Interviewer: A phenylalanine on a helix sits in the middle of this site on Immunity protein 26, from Hyphomicrobiales. The binder is a nanobody, numbered sequentially along its chain.

The target sequence is: MKRSYPDSSVFLVPLKDGGFARGVVARTAPTGKLLLGYFFGPRLASQTDVDLSGLEPNDAVLSLRFGDLGLFKGLWRVVGKLPSWDPTKWPMPNAVRRDPLGKTKPILIRYDDNDPSKILSEEVLENDNDLPADGLAGYAFVEAKLSKLLA

The starting binder is: DVQLVESGGGLVQPGGSLRLSCAASGRTISSYSNGWFRQAPGKAREFVVAIARDGTTFDAVSLEGRFTISRDNAKNTVYLQINSLRPEDTAVYYCASSWDDLFNDDIEYDGSYYWGQGTLVTVSS

Computed backbone of the complex, before any changes:
């Protein structure tokens, strides 16, 4: 089955208790199975006549690497593309792996600018920072997370 | 590396409750996401419930909220509370851990899951 959500695609994430959030595909790994996504409020009541304009990366409530299964299975419906697309305006974020008990130091993970599956470097940090947690998200986690963020 | 050992399975009556434990060794469970899967006889392994690295929980919609995951970081242990047990809940239950929050995703990332050996839950009909 052909994947039909290239970079710049806008899609809808169903939320718990109803409604939808908009997401944007910002990067795609060579396999097509691992993507960088930016996700936006507000919670939308309807899947029709969705506004695709005005989505800017700094307004996202969540950005992360995610598996494409929600899109591939049609659970997350693609509704169009951004009117203009410049991938350099949608950065590949760095991320940190942290030990919550503090037994090991945080590790900064840097990903390739164009391939969200490719780790370029791992660097032990002397001190923690405000960067997001490293990892790959499945659709159920993204749905749960967005539902809480947009409650 | 993480090693996971499930316990707490057994024979229970319909309507009963059961708590499964997953003791982890090697590394701290709070560095991973944790989840439970199950495999009934003759069926594929299916997702039950997970807790993400940030504490967010999510479950399979078909299970109607009867399954609750929790963690005790001091004991390095993950729990599955199963309520209102039904005969169709009969299965081998597996604990899993991952660096990622993928549990309800079909993507097989190389070496991303650590699995326990399973514990059998049997619900009498």
């Amino acid at each position: 089955m052909k994947r039909s959500y290239p970079d710049s695609s806008v899609f809808l994430v169903p939320l718990k208790d109803g409604g939808f959030a908009r997401g944007v595909v910002a990067r795609t790994a060579p396999t097509g199975k691992l993507l960088l996504g930016y996700f936006f409020g507000p919670r939308l009541a309807s899947q029709t006549d969705v506004d695709l304009s005005g989505l800017e990366p700094n307004d996202a409530v969540l950005s992360l690497r995610f598996g494409d299964l929600g899109l591939f299975k049609g659970l997350w419906r693609v509704v169009g593309k951004l009117p203009s697309w410049d991938p350099t305006k949608w950065p590949m974020p760095n991320a940190v792996r942290r030990d919550p008990l503090g037994k090991t130091k945080p590790i900064l993970i840097r990903y390739d600018d164009n391939d969200p599956s490719k780790i370029l470097s791992e660097e032990v940090l002397e001190n923690d920072n405000d960067l997001p947690a490293d990892g790959l998200a499945g659709y159920a986690f993204v749905e749960a997370k967005l539902s809480k963020l947009l409650a | 590396d993480v090693q996971l050992v499930e316990s707490g399975g057994g024979l229970v009556q319909p309507g009963g409750s059961l708590r499964l434990s997953c003791a982890a060794s090697g590394r701290t469970i709070s560095s991973y996401s944790n989840g439970w899967f199950r495999q009934a006889p003759g069926k594929a392994r299916e997702f039950v419930v997970a807790i993400a690295r940030d504490g967010t929980t999510f479950d399979a919609v078909s299970l109607e909220g009867r399954f609750t995951i929790s963690r005790d970081n001091a004991k390095n242990t993950v729990y599955l509370q199963i309520n209102s047990l039904r005969p169709e809940d009969t299965a081998v239950y597996y604990c899993a851990s991952s660096w990622d929050d993928l549990f309800n995703d079909d993507i097989e990332y190389d070496g991303s899951y650590y699995w326990g050996q399973g514990t059998l839950v049997t619900v009498s009909s």

Designer: That is the target's F141, contacted by the binder's CDR2 and CDR3. CDR3 also follows the target loop around L136, while CDR1 reaches P100 and L101 on another. Every structure and outcome here is a computed prediction, untested by experiment.

Interviewer: The binder's D105 only grazes target L69 and Y139. How does D105->L change affinity?

Designer: It probably lowers it sharply, and no reliable pose emerges. Despite those hydrophobic neighbours, the position may need a polar or charged group.

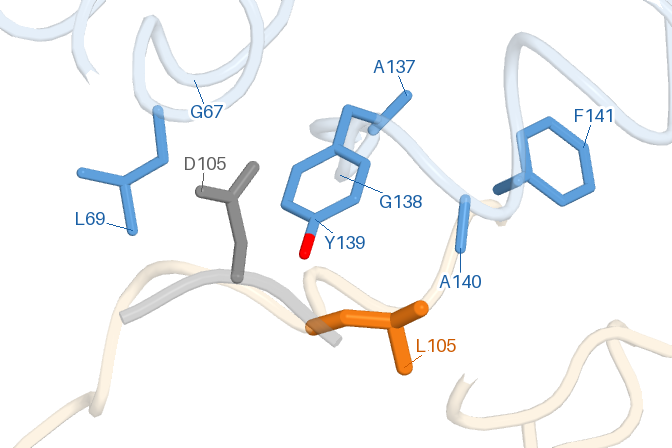
D105->L near target L69 and Y139, with the old side chain gray, the new one orange and target residues blue. Here and below, any dashes link polar atoms that lie close in one sampled model; the text counts only contacts that most of the models share.

Interviewer: Binder D54 rests on target F141 and forms a salt bridge with K145, while binder F58 lies against A140 and F141. Suppose D54->Y/F58->R is introduced.

Designer: Binding would likely weaken greatly, with no dependable placement. Losing the charge pair could be responsible, as could putting arginine on a nonpolar patch.

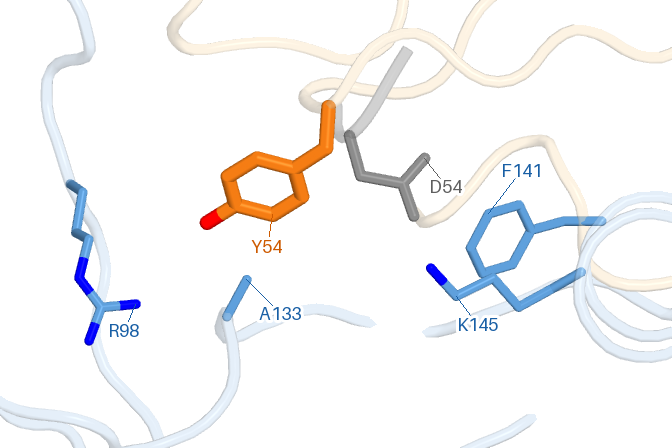
D54->Y, overlaid on the earlier pose, near target F141 and K145.

Interviewer: Binder S30 touches target P100. Does S30->W/F58->Y, which also alters that contact with A140 and F141, gain or lose affinity?

Designer: It is predicted to lose affinity, and its pose is uncertain. Tryptophan may crowd the loop, or tyrosine's hydroxyl may suit the patch poorly; this step cannot separate them.

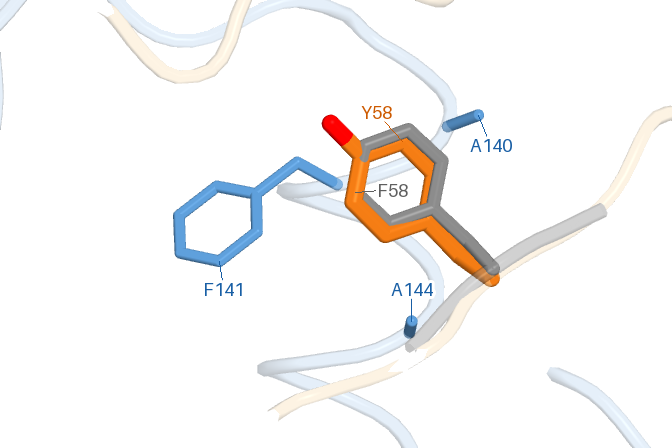
F58->Y beside target A140, F141 and A144.

Interviewer: Binder L102 sits against target L136 and A137, and binder G111 has no consistent contact. How does L102->E/G111->D compare with the parent sequence?

Designer: It falls far short in the prediction, without a trustworthy pose. Charge beside nonpolar residues may be costly, though replacing glycine could also strain CDR3.

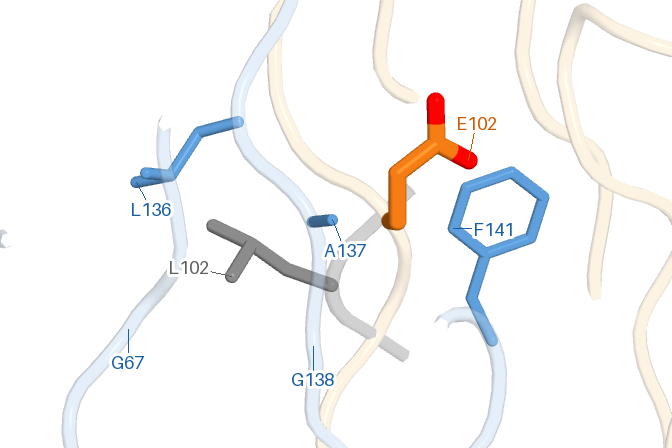
L102->E, overlaid on the earlier pose, near target L136 and A137.

Interviewer: Binder T56 leans on target F141 and A144. What does T56->G do to affinity?

Designer: It probably reduces it a great deal, and the binder has no clear placement. Glycine removes the side chain covering that part of the helix and may also loosen CDR2.

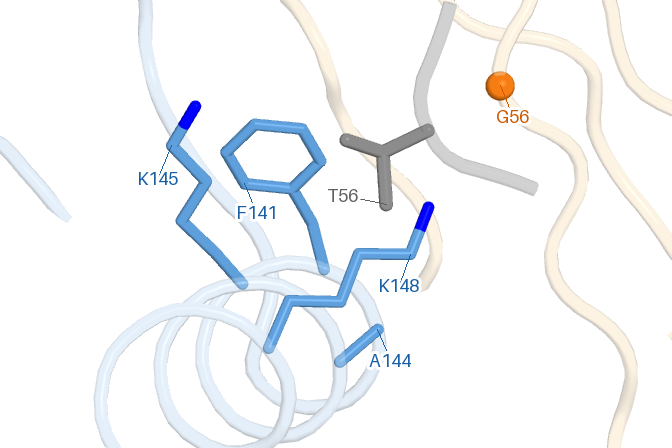
T56->G beside target F141, A144 and K145.

Interviewer: Suppose L102->F alone alters the binder's contact with target L136 and A137. What happens?

Designer: Binding would probably weaken, again with an unresolved pose. Phenylalanine stays hydrophobic, so I suspect its larger, rigid ring fits poorly against this loop.

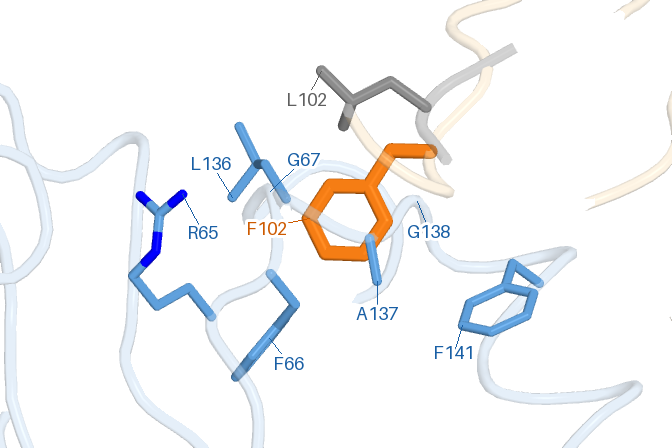
L102->F, overlaid on the earlier pose, near target L136, A137 and G138.

Interviewer: Back at the binder's light contact with target L69 and Y139, does D105->F gain or lose affinity?

Designer: It loses heavily in the prediction and yields no credible pose. Both aliphatic and aromatic replacements fare badly, suggesting that aspartate's polarity matters.

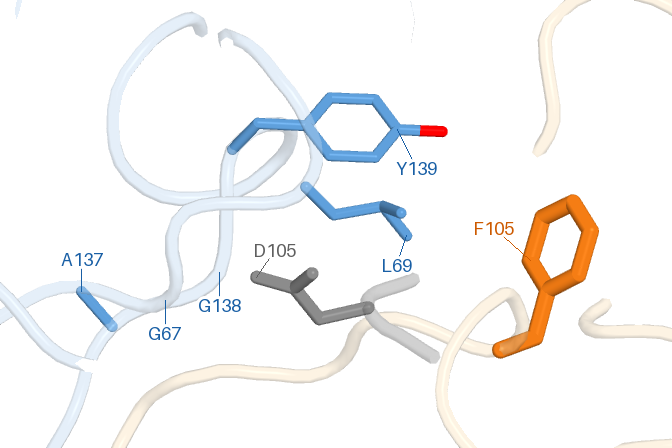
D105->F, overlaid on the earlier pose, near target L69 and Y139.

Interviewer: Binder R53 hydrogen-bonds to the backbone of target D134, and its neighbour D54 pairs with K145. Where does R53->K/D54->L stand against the parent sequence?

Designer: Its predicted binding is far poorer, with no settled pose. Lysine may miss the backbone bond, and leucine cannot form the salt bridge. Both variants lacking D54 suffer, but each carries another change.

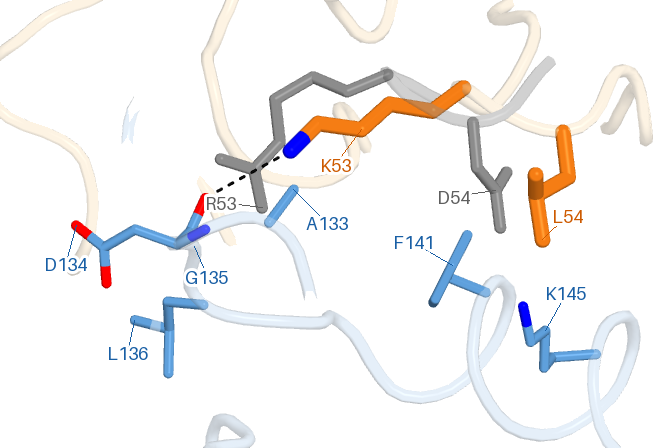
R53->K/D54->L near target D134, F141 and K145.

Interviewer: Binder W99, in CDR3, just brushes target D134. How does W99->R affect affinity?

Designer: It probably raises it, so this becomes the parent sequence. The arginine makes no persistent target contact at this step, leaving the gain unexplained. An effect on the shape or charge of the acidic CDR3 is possible.

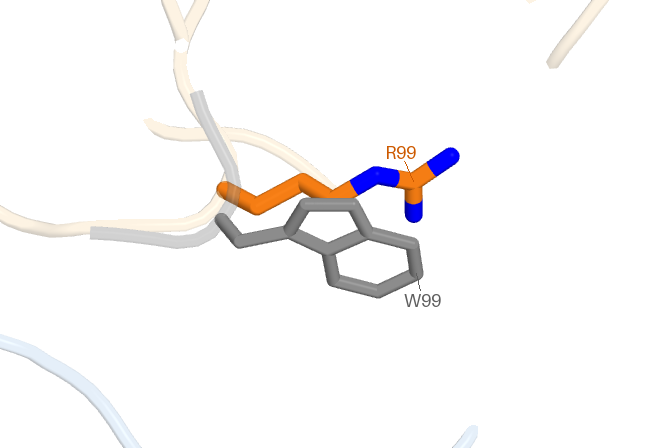
W99->R, with no target residue close enough to be drawn.

Interviewer: Suppose F58->M is introduced, where the binder's ring meets target A140 and F141.

Designer: Binding would likely improve, and the change is carried forward. Methionine touches the same residues. Being nonpolar but flexible, it may settle against the helix more comfortably than a ring.

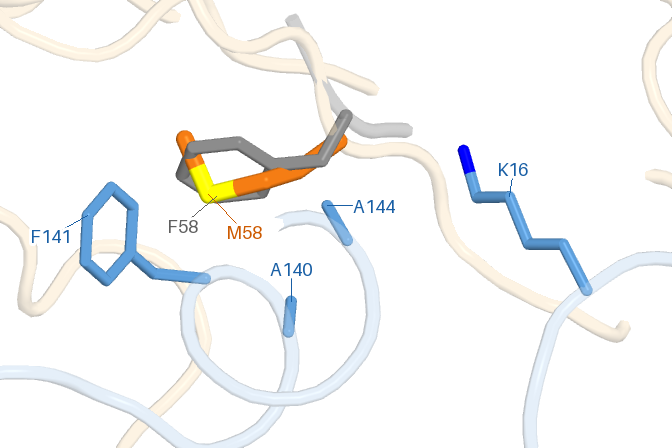
F58->M beside target A140, F141 and A144.

Interviewer: M58->F/L102->E restores that ring and replaces the binder's leucine against target L136 and A137. Is affinity gained or lost?

Designer: Much is predicted to be lost, and the pose becomes unreliable. Reversing the methionine probably contributes. Glutamate at 102 also appears in both of the poor variants that pair it with another change, making it suspect, though it is never isolated.

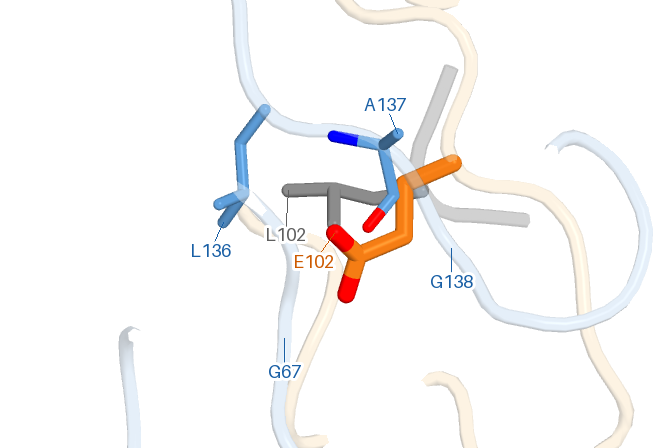
L102->E near target L136, A137 and G138.

Interviewer: Binder S31 touches target P100, and binder L102 still meets L136 and A137. How does S31->Y/L102->N compare with the parent sequence?

Designer: It far outperforms it in the prediction, and both changes are kept. Y31 lies along target R97, R98 and D99, while N102 only skims L136 and G138. Binder T28 gains contact with L101 and K103, and S30 with P100, though binder Y109 leaves L136. The broader CDR1 contact is a plausible cause, but neither change can take sole credit.

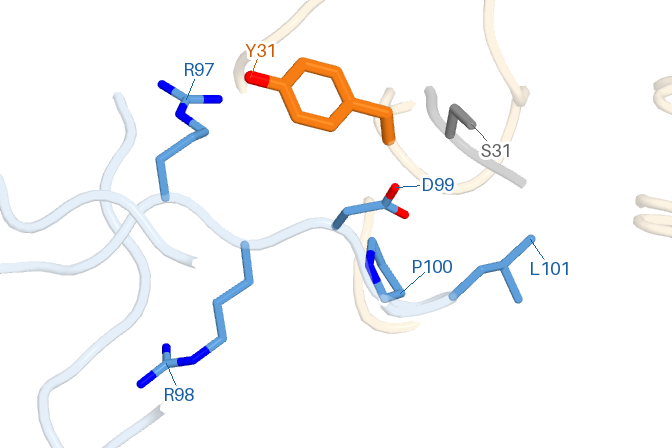
S31->Y beside the target stretch from R97 to L101.

Interviewer: Binder N104 rests against target Y139. What does N104->G do to affinity?

Designer: It probably lowers it substantially. Glycine hardly reaches Y139 and A140, although binder D105 gains contact with G138 and Y139, including a hydrogen bond to the latter's backbone. Binder T28 loses target K103, Y31 loses R97, and R53 moves away from R97's like charge. Asparagine may help hold CDR3 in a shape that supports the wider interface.

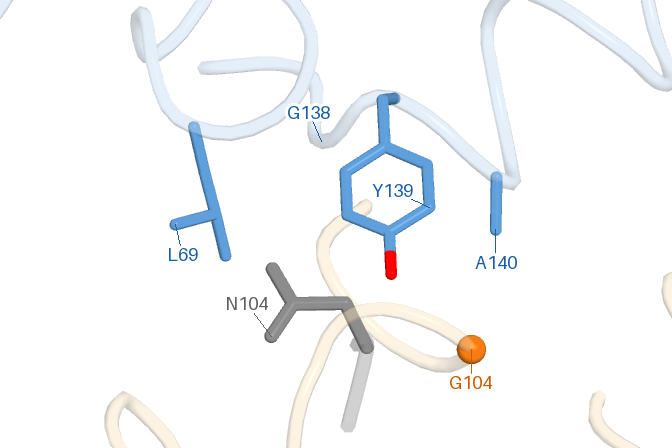
N104->G beside target G138, Y139 and A140.

Interviewer: Binder S30 now touches target P100 and L101. What would happen with S30->T?

Designer: Binding would probably weaken. Threonine keeps P100 but not L101, and binder T28 loses K103. Its extra methyl may nudge CDR1 away, which would also fit the earlier loss in the variant containing tryptophan here.

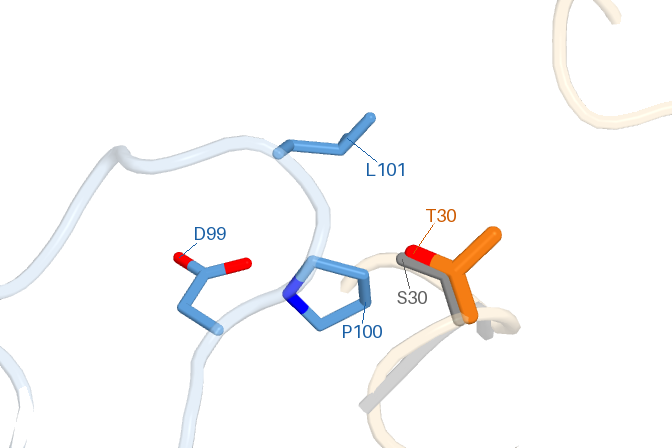
S30->T beside target D99, P100 and L101.

Interviewer: Binder D101 contacts target F141, and its backbone hydrogen-bonds with the backbones of L136 and G138. Does D101->Y gain or lose affinity?

Designer: The predicted loss is large, and the pose shifts. Tyrosine instead lies against target R97, R98, A133 and D134, bonding to R98's backbone. Binder Y31 trades R97 for P100, L101 and a hydrogen bond to D99, while T28 loses L101 and K103. The ring probably cannot fit where aspartate sits, disrupting the backbone pairing.

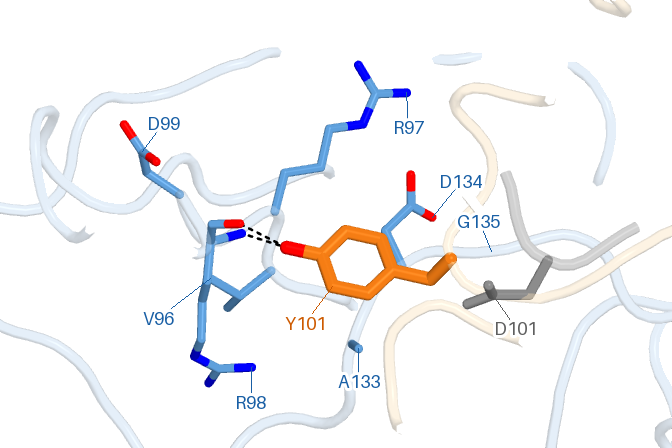
D101->Y near target R97, R98 and D134, with the old binder overlaid on the new pose.

Interviewer: Binder D110 has no regular target contact, while N104 meets target Y139. How does N104->G/D110->E measure up to the parent sequence?

Designer: It is predicted to fall short, though less severely than N104->G alone. E110 makes no lasting contact, and the other gains and losses repeat those of the glycine variant. The contacts do not explain the milder drop.

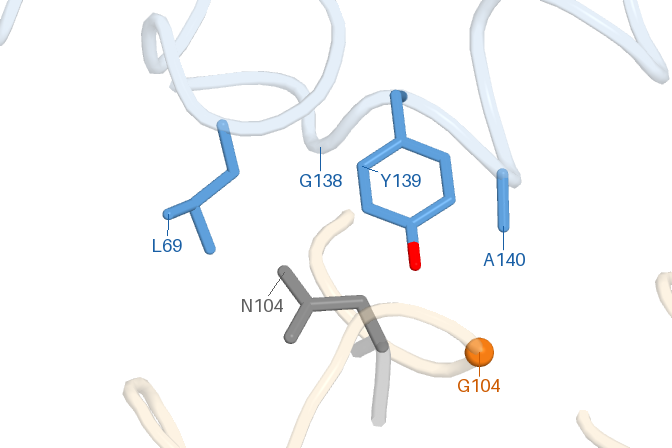
N104->G near target L69, Y139 and A140.

Interviewer: Which design comes out best overall?

Designer: The one carrying S31->Y/F58->M/W99->R/L102->N. Its predicted binding is far better than the start's, and its interface is modelled with confidence.

Its sequence is: DVQLVESGGGLVQPGGSLRLSCAASGRTISYYSNGWFRQAPGKAREFVVAIARDGTTMDAVSLEGRFTISRDNAKNTVYLQINSLRPEDTAVYYCASSRDDNFNDDIEYDGSYYWGQGTLVTVSS

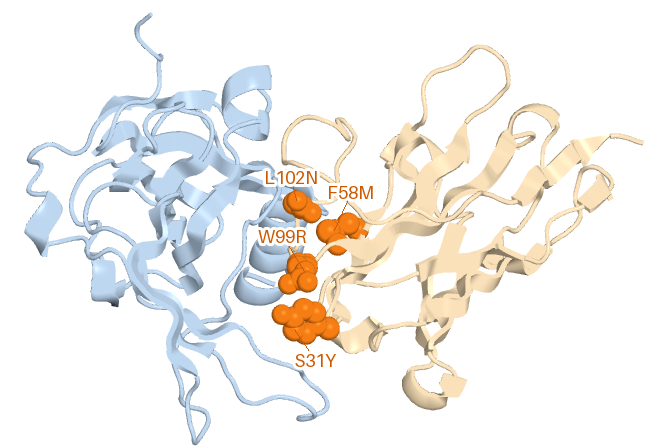
The final complex, with the target pale blue, the binder pale orange and side chains that differ from the start as orange spheres.

Interviewer: What does this target want from a binder?

Designer: The predictions favor close cover of target F141 by binder A52, D54, T56, M58 and D101, with threonine at 56, a flexible nonpolar side chain at 58 and, more tentatively, an acid at 54 facing K145.

In CDR3, they favor compact aspartate at 101, whose backbone pairs with target L136 and G138, and asparagine at 104 against Y139. Aspartate suits 105, which in the final model forms a salt bridge with target K73 and a hydrogen bond with Y139. Binder D100 pairs with target R97, and arginine is preferred over tryptophan at 99, where the final model shows a backbone hydrogen bond to R97.

In CDR1, they favor a small serine at 30 beside target P100 and L101, and tyrosine at 31 along R97 to D99, supported only together with asparagine at 102. They argue against glycine at 56 or 104, hydrophobic replacements at 105, aromatic rings at 101 or 102, and probably glutamate at 102.